# Fitting a minibinder to a hydrophobic patch edged with charge

The target, a four helix bundle protein from the Microgenomates group, posed a problem of mixed chemistry. Its binding site placed hydrophobic side chains beside several lysines, an arginine and a glutamate. A binder had to cover the nonpolar surface while leaving each charged group either water or a polar partner.

Target sequence: MIRDVTDLEVYKESLRLLPDLYNFTKKLPKSEYDLVLQVKRSSKSIASNISEGFAKRVSDKEFKRFLKIAIGSSDEVITHLRMIAIVQPKLFLEAKNLAEKYKVLSKRINSLHTHWQSGGTF

Starting 76-residue minibinder: GDEEYAAKLAEMKEIERRTVEAVVAAMEKHPDDPAKGKLLIDILVILAVTGDTGDVSYVPEYKQLLEIAEAILAAQ

Here is the predicted structure of the unmutated complex.
């Protein structure tokens, strides 16, 4: 039963990916600092939007709206990882592997968005 | 789980790995060649946008990308 945001697998996974992403960004040269900041911000926004939407879940519409925003943040992380893969080709395979994990996360958030009903069953 | 799908996916990922290695080496060999550089970047873009789809129908195209990258690496 869903009683707290920490019961949501998408929330836990959005947090679990942060160490991997942060450790990866340490491999980028200082010249890519702006891209590092952008991808970190987007990655944190996933969990933040899930949490804010869950706090407002008395309205199914509001929770689903924030889940769509969280999907957008996850897709932005994927795009940033693709940018890194192209401009830092030595990091291509690592960036791609992380992007795959965020793609799975995006699909899971979308499933939650599609199937959420008041009462927390899904 | 289709075992045939899993084998094709593993093949696609191995071709991708070899292609990226060849691209990196070719970029290092030809750092001031804009035509080769453009081809190598185009290969990376294709791999980046198709590599997380799970669509194994890309295997023949991935083989062609590897051949191109290796030809550029071999070039004088």

All structures and effects on binding were computed by structure prediction, not measured. Each mutant was compared with its parent, the best design up to that point.

## 1. I41T

I41T was flagged as a possible affinity gain. In binder helix 2, Ile41 only grazed target Ile86, and the smaller, more polar threonine did the same. Elsewhere, binder Lys13 no longer lay close to target Lys96, and binder Ala48 stopped packing against target Arg82. Less repulsion between the lysines may have helped, but the local contact did not explain the gain. This mutant became the parent.

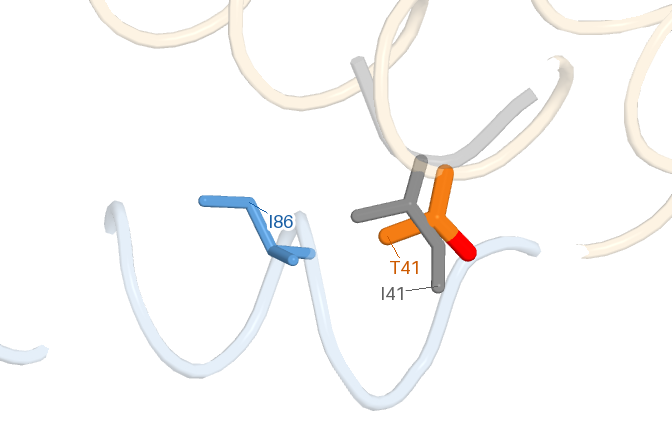
I41T beside target Ile86, with the old side chain in gray, the new one in orange and the target residue in blue. The close-ups each come from a single predicted structure, whose polar contacts are dashed; only those that persist from model to model count as bonds in the text.

## 2. V49T

V49T was predicted to leave binding about the same. Neither valine nor the similarly sized threonine made a lasting target contact from this helix 2 position. Binder Asp52 gained packing against target Glu100, to no evident benefit, and the parent was kept.

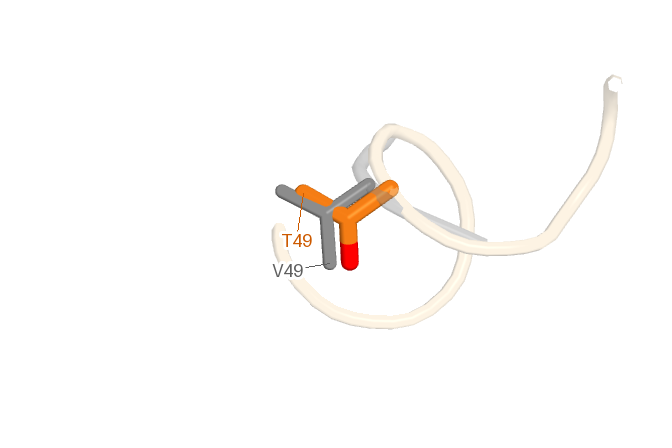
V49T, with no target residue near enough to be drawn.

## 3. A48F

For the A48F mutant, binding was expected to be weaker than the parent's. Ala48, in binder helix 2, rested against target Ile86 and Phe92 and made a backbone hydrogen bond to Arg82. Phenylalanine reached target Arg82, Ala85, Phe92 and Lys96, but gave up the hydrogen bond and the Ile86 contact. The ring was probably too bulky to let the helix sit closely, despite touching more residues. Alanine stayed.

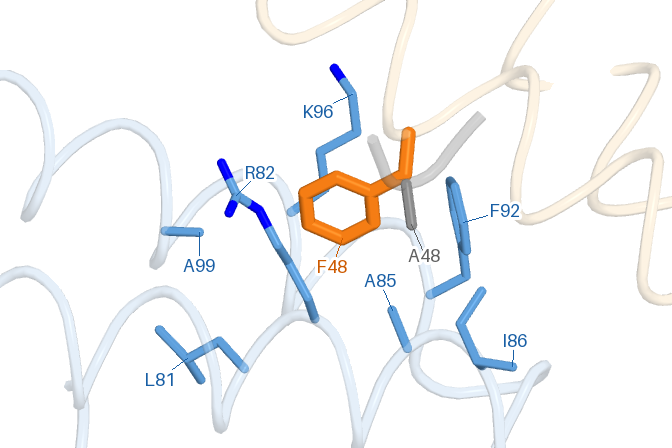
A48F among target residues including Arg82, Ala85, Ile86, Phe92 and Lys96.

## 4. L39T/V49T

Once L39T/V49T was introduced, the design became a tighter binder in the model. Both positions lay in binder helix 2: residue 39 made no stable target contact before or after, while Thr49 now brushed target Arg82. Binder Leu47 and Thr50 gained backbone hydrogen bonds to target Lys96, and binder Asp52 packed against target Glu100. Binder Ala48 lost its contact with target Ile86, and Asp52 its backbone hydrogen bond to target Lys103.

Backbone carbonyls are good partners for a lysine's ammonium group, so the new bonds plausibly contributed. Since V49T alone had been neutral, L39T seemed to matter, whether by itself or in combination. Both substitutions were carried forward.

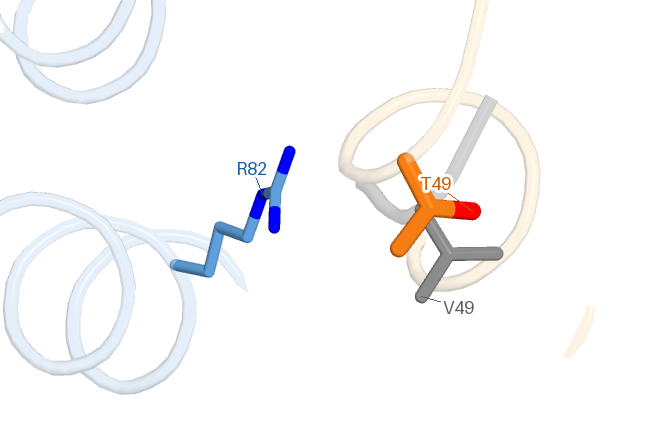
The V49T substitution beside target Arg82.

## 5. Y62L

Y62L was flagged as a possible affinity loss. From binder helix 3, Tyr62 hydrogen-bonded to target Lys96. Leucine, shorter and without a polar group, made no persistent target contact, which probably left that lysine less well satisfied. The parent was retained.

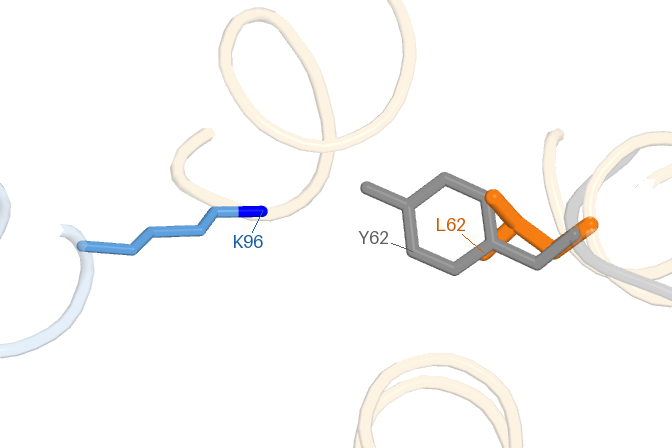
Y62L near target Lys96.

## 6. P60D/Y62F

P60D/Y62F made predicted binding weaker. Position 60, in binder helix 3, did not engage the target as either proline or aspartate. Phe62 kept the aromatic ring but lacked the hydroxyl, and the hydrogen bond to target Lys96 disappeared. Together with Y62L, this suggested that the hydroxyl mattered, although a cost from P60D could not be excluded. Neither substitution was kept.

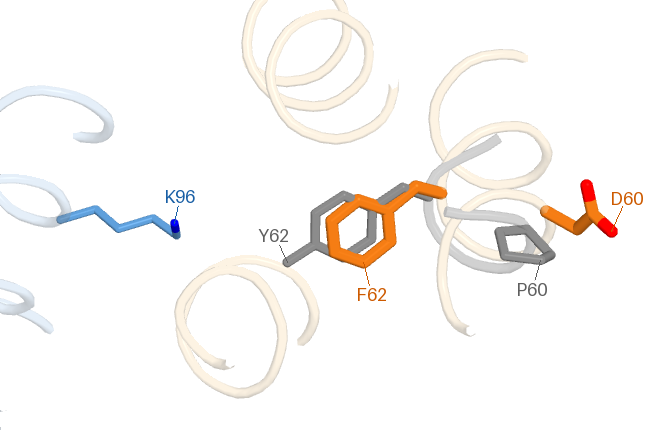
P60D/Y62F, shown with target Lys96.

## 7. D52Q

For the D52Q mutant, expected binding was on par with the parent's. In the binder loop, Asp52 packed against target Glu100 and Lys103 and formed a salt bridge with the latter. Neutral glutamine traded these contacts for a hydrogen bond to target Arg82, apparently an even exchange. Aspartate remained.

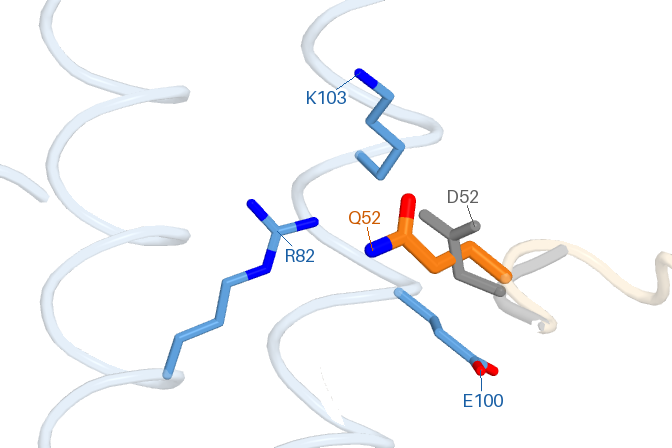
D52Q with target Arg82, Glu100 and Lys103.

## 8. T53K

With T53K in place, the design became a weaker binder by prediction. Binder loop residue Thr53 had packed against target Lys103, which the new lysine scarcely reached. Target Lys96 also lost its hydrogen bonds to binder Leu47, Thr50 and Tyr62, although the two contacts lost in mutant 4 returned. A positive charge beside Lys103 may have shifted the binder through repulsion. The substitution was dropped.

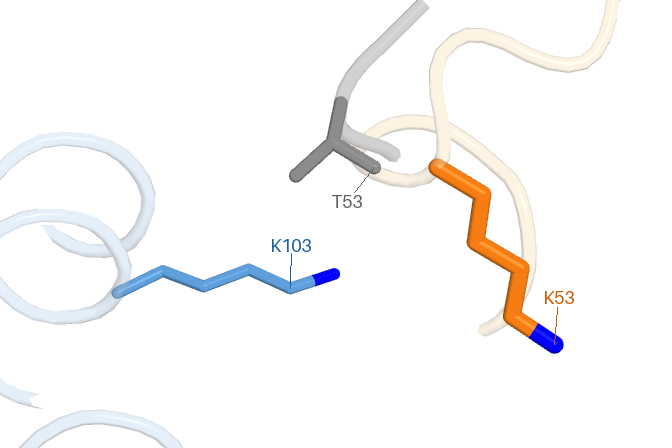
T53K near target Lys103, with the old binder superimposed on the new pose.

## 9. E16S

E16S was flagged as a possible large loss of affinity. Glu16, in binder helix 1, lay against target Leu93 and Lys96 and formed a salt bridge with Lys96. Serine held none of these contacts, and the backbone hydrogen bonds from binder Leu47 and Thr50 to that lysine vanished too. Glutamate likely supplied both the reach and the charge needed here, and it was kept.

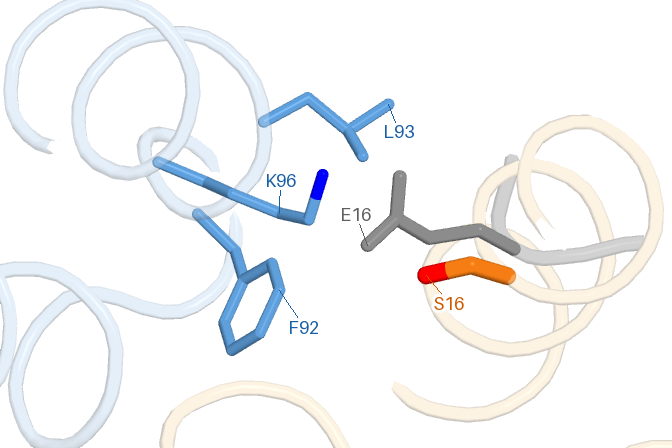
E16S facing target Phe92, Leu93 and Lys96.

## 10. A48D

A48D made computed binding much weaker. Binder Asp48 still touched target Phe92 and formed salt bridges with Arg82 and Lys96, while its backbone hydrogen bond switched from Arg82 to Lys96. However, binder Glu16 lost its packing and salt bridge with Lys96, and binder Leu47 lost its hydrogen bond there. The aspartate seemed to compete with the lysine's existing partners while pressing a charge against a nonpolar ring. The parent stood.

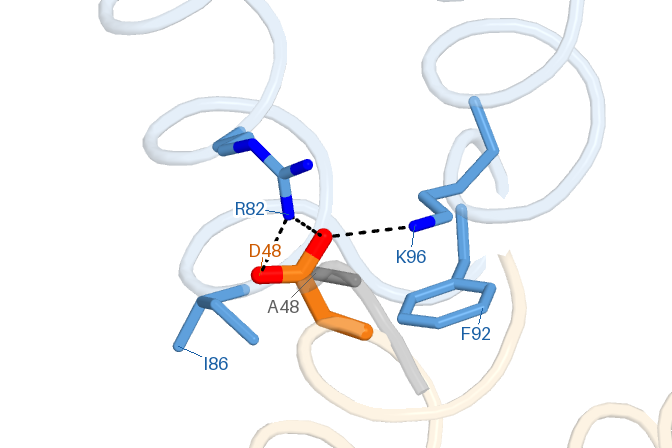
A48D amid target Arg82, Ile86, Phe92 and Lys96.

## 11. R17K

The R17K mutant was expected to bind more weakly than the parent. Both arginine and lysine packed against target Leu93 from binder helix 1, so neither charge nor local contact explained the result. Farther away, target Lys96 lost its hydrogen bonds to binder Leu47, Thr50 and Tyr62, suggesting a shift like that with T53K. Arginine was retained.

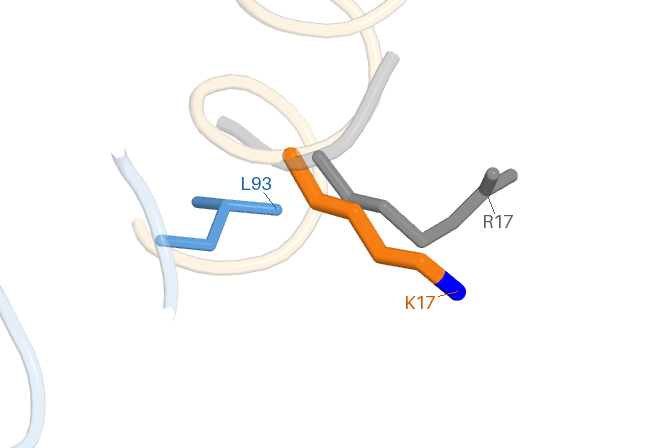
R17K beside target Leu93.

## 12. V24A

Once V24A was introduced, the design was modelled as a much weaker binder. Val24, in binder helix 1, sat against target loop residues Pro89 and Lys90, which alanine only skimmed. Binder Val20 also lost its contact with target Leu93, and both backbone hydrogen bonds to target Lys96 disappeared. Removing two methyl groups probably loosened a fit that helped position the whole binder. Valine stayed.

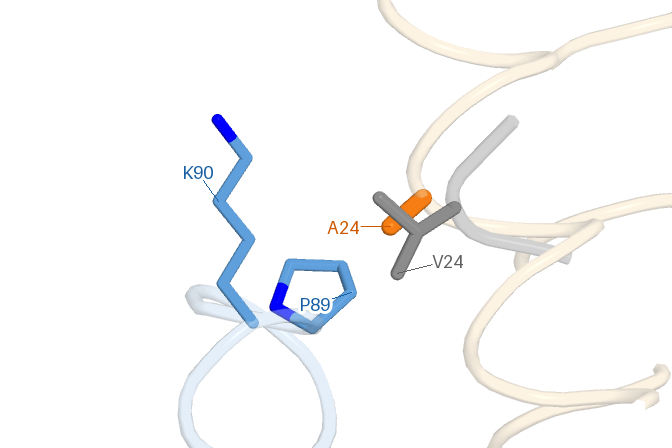
V24A opposite target Pro89 and Lys90.

## 13. L44M/A48Q

L44M/A48Q was flagged as a possible large drop in affinity. In binder helix 2, Met44 preserved leucine's contacts with target Pro89 and Phe92. Gln48 packed against target Arg82, Ile86 and Phe92, and replaced alanine's backbone hydrogen bond with one to the backbone of Arg82. Both backbone hydrogen bonds to target Lys96 were lost. Crowding at position 48 would fit A48F and A48D, but neither substitution here was tested alone. Both were discarded.

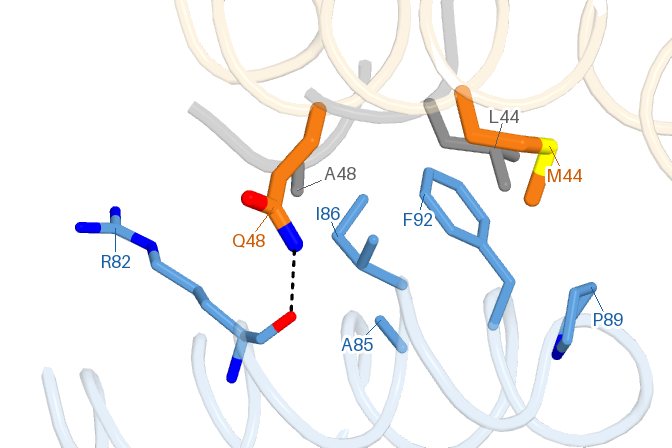
L44M/A48Q with target Arg82, Ala85, Ile86, Pro89 and Phe92.

## 14. T53L

T53L made predicted binding stronger. In the binder loop, leucine kept threonine's contact with target Lys103 and extended to Lys107, though binder Val20 stopped touching target Leu93. A lysine carries its charge at the tip of a hydrocarbon chain, and leucine probably packed along those chains without the repulsion suspected for T53K. This mutant became the parent.

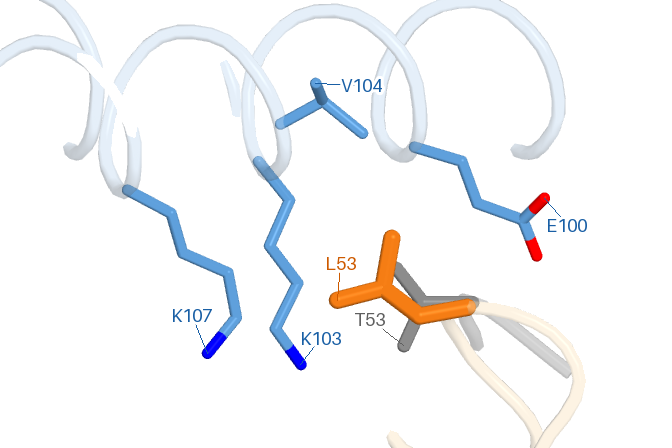
T53L with target Glu100, Lys103, Val104 and Lys107.

## 15. V24Y

For the V24Y mutant, binding was expected to be far weaker than the parent's. Binder Tyr24 still packed against target Lys90 and added a hydrogen bond to it, but lost valine's contact with Pro89. The salt bridge from binder Glu28 to Lys90 also broke. Taken with V24A, this suggested a position that needed a side chain of about valine's size. The parent was kept.

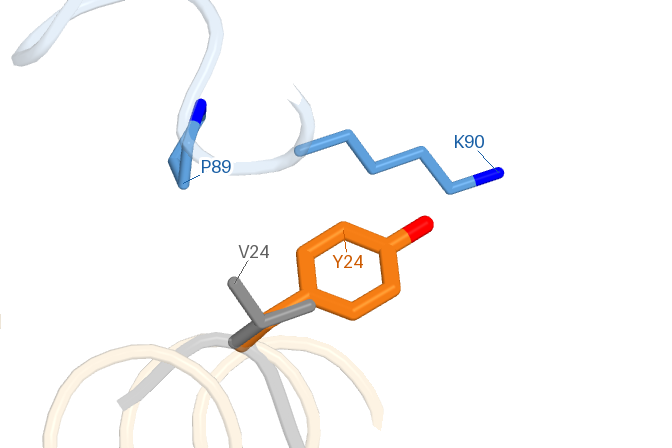
V24Y beside target Pro89 and Lys90.

## 16. L47D/L53H

With L47D/L53H introduced, the design became a far weaker binder in the model. Leu47, in binder helix 2, had packed against target Phe92 and hydrogen-bonded through its backbone to Lys96, while binder Leu53 lay against target Lys103 and Lys107. The mutant could not be placed reliably on the target, so its contacts were unknown. A carboxylate beside Phe92 was a plausible cause, but the two effects could not be separated. Neither substitution was kept.

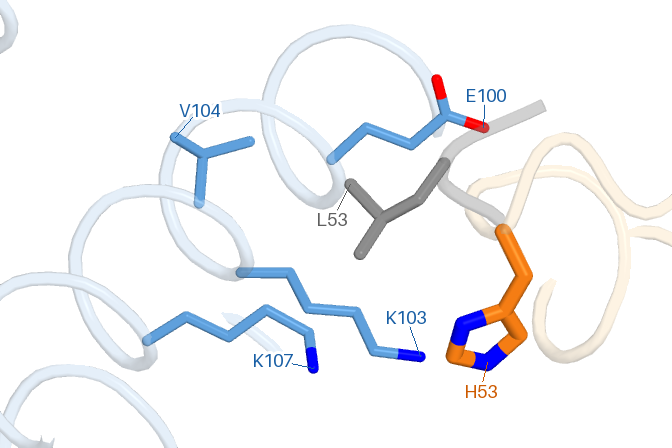
L53H with target Glu100, Lys103, Val104 and Lys107, the mutant superimposed on the parent's pose.

## The final design and what the target favored

The best design was mutant 14, which carried L39T/I41T/V49T/T53L relative to the start. It was predicted to bind far better than the starting design, with a confidently modelled interface.

Final sequence: GDEEYAAKLAEMKEIERRTVEAVVAAMEKHPDDPAKGKTLTDILVILATTGDLGDVSYVPEYKQLLEIAEAILAAQ

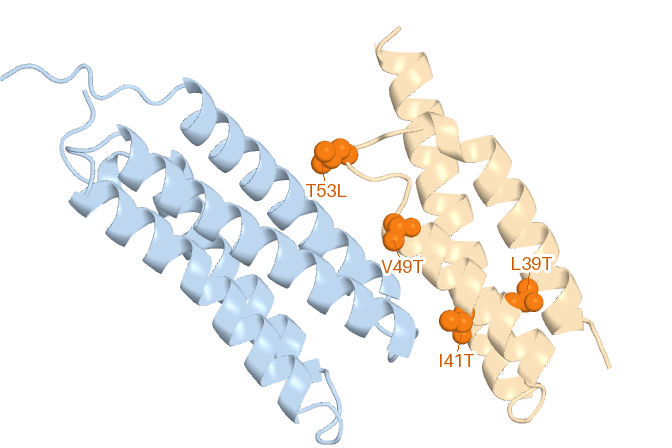
The final complex, with the target in pale blue, the binder in pale orange and side chains that differ from the start as orange spheres.

The predictions favored closely fitting nonpolar side chains over target Ile86, Pro89 and Phe92, supplied by binder Val20, Val24, Leu44, Val45, Leu47 and Ala48. Among the residues tried, a medium-sized valine was best at 24, a small alanine at 48 and a hydrophobic leucine at 53. Threonines at binder positions 39, 41 and 49 accompanied gains despite little direct contact.

Among the charges, the predictions favored surrounding target Lys96 with partners: a glutamate at binder position 16, a tyrosine hydroxyl at 62, and the backbone at 47 and 50. Binder Glu28 paired with target Lys90, arginine was preferred to lysine at binder position 17, and position 52 accepted aspartate or glutamine.

They disfavored bulk or charge at binder position 48, a much smaller or larger residue at 24, a positive charge at 53 and, less certainly, an acid at 47. New polar contacts were also a poor trade when they displaced an existing partner of target Lys90 or Lys96.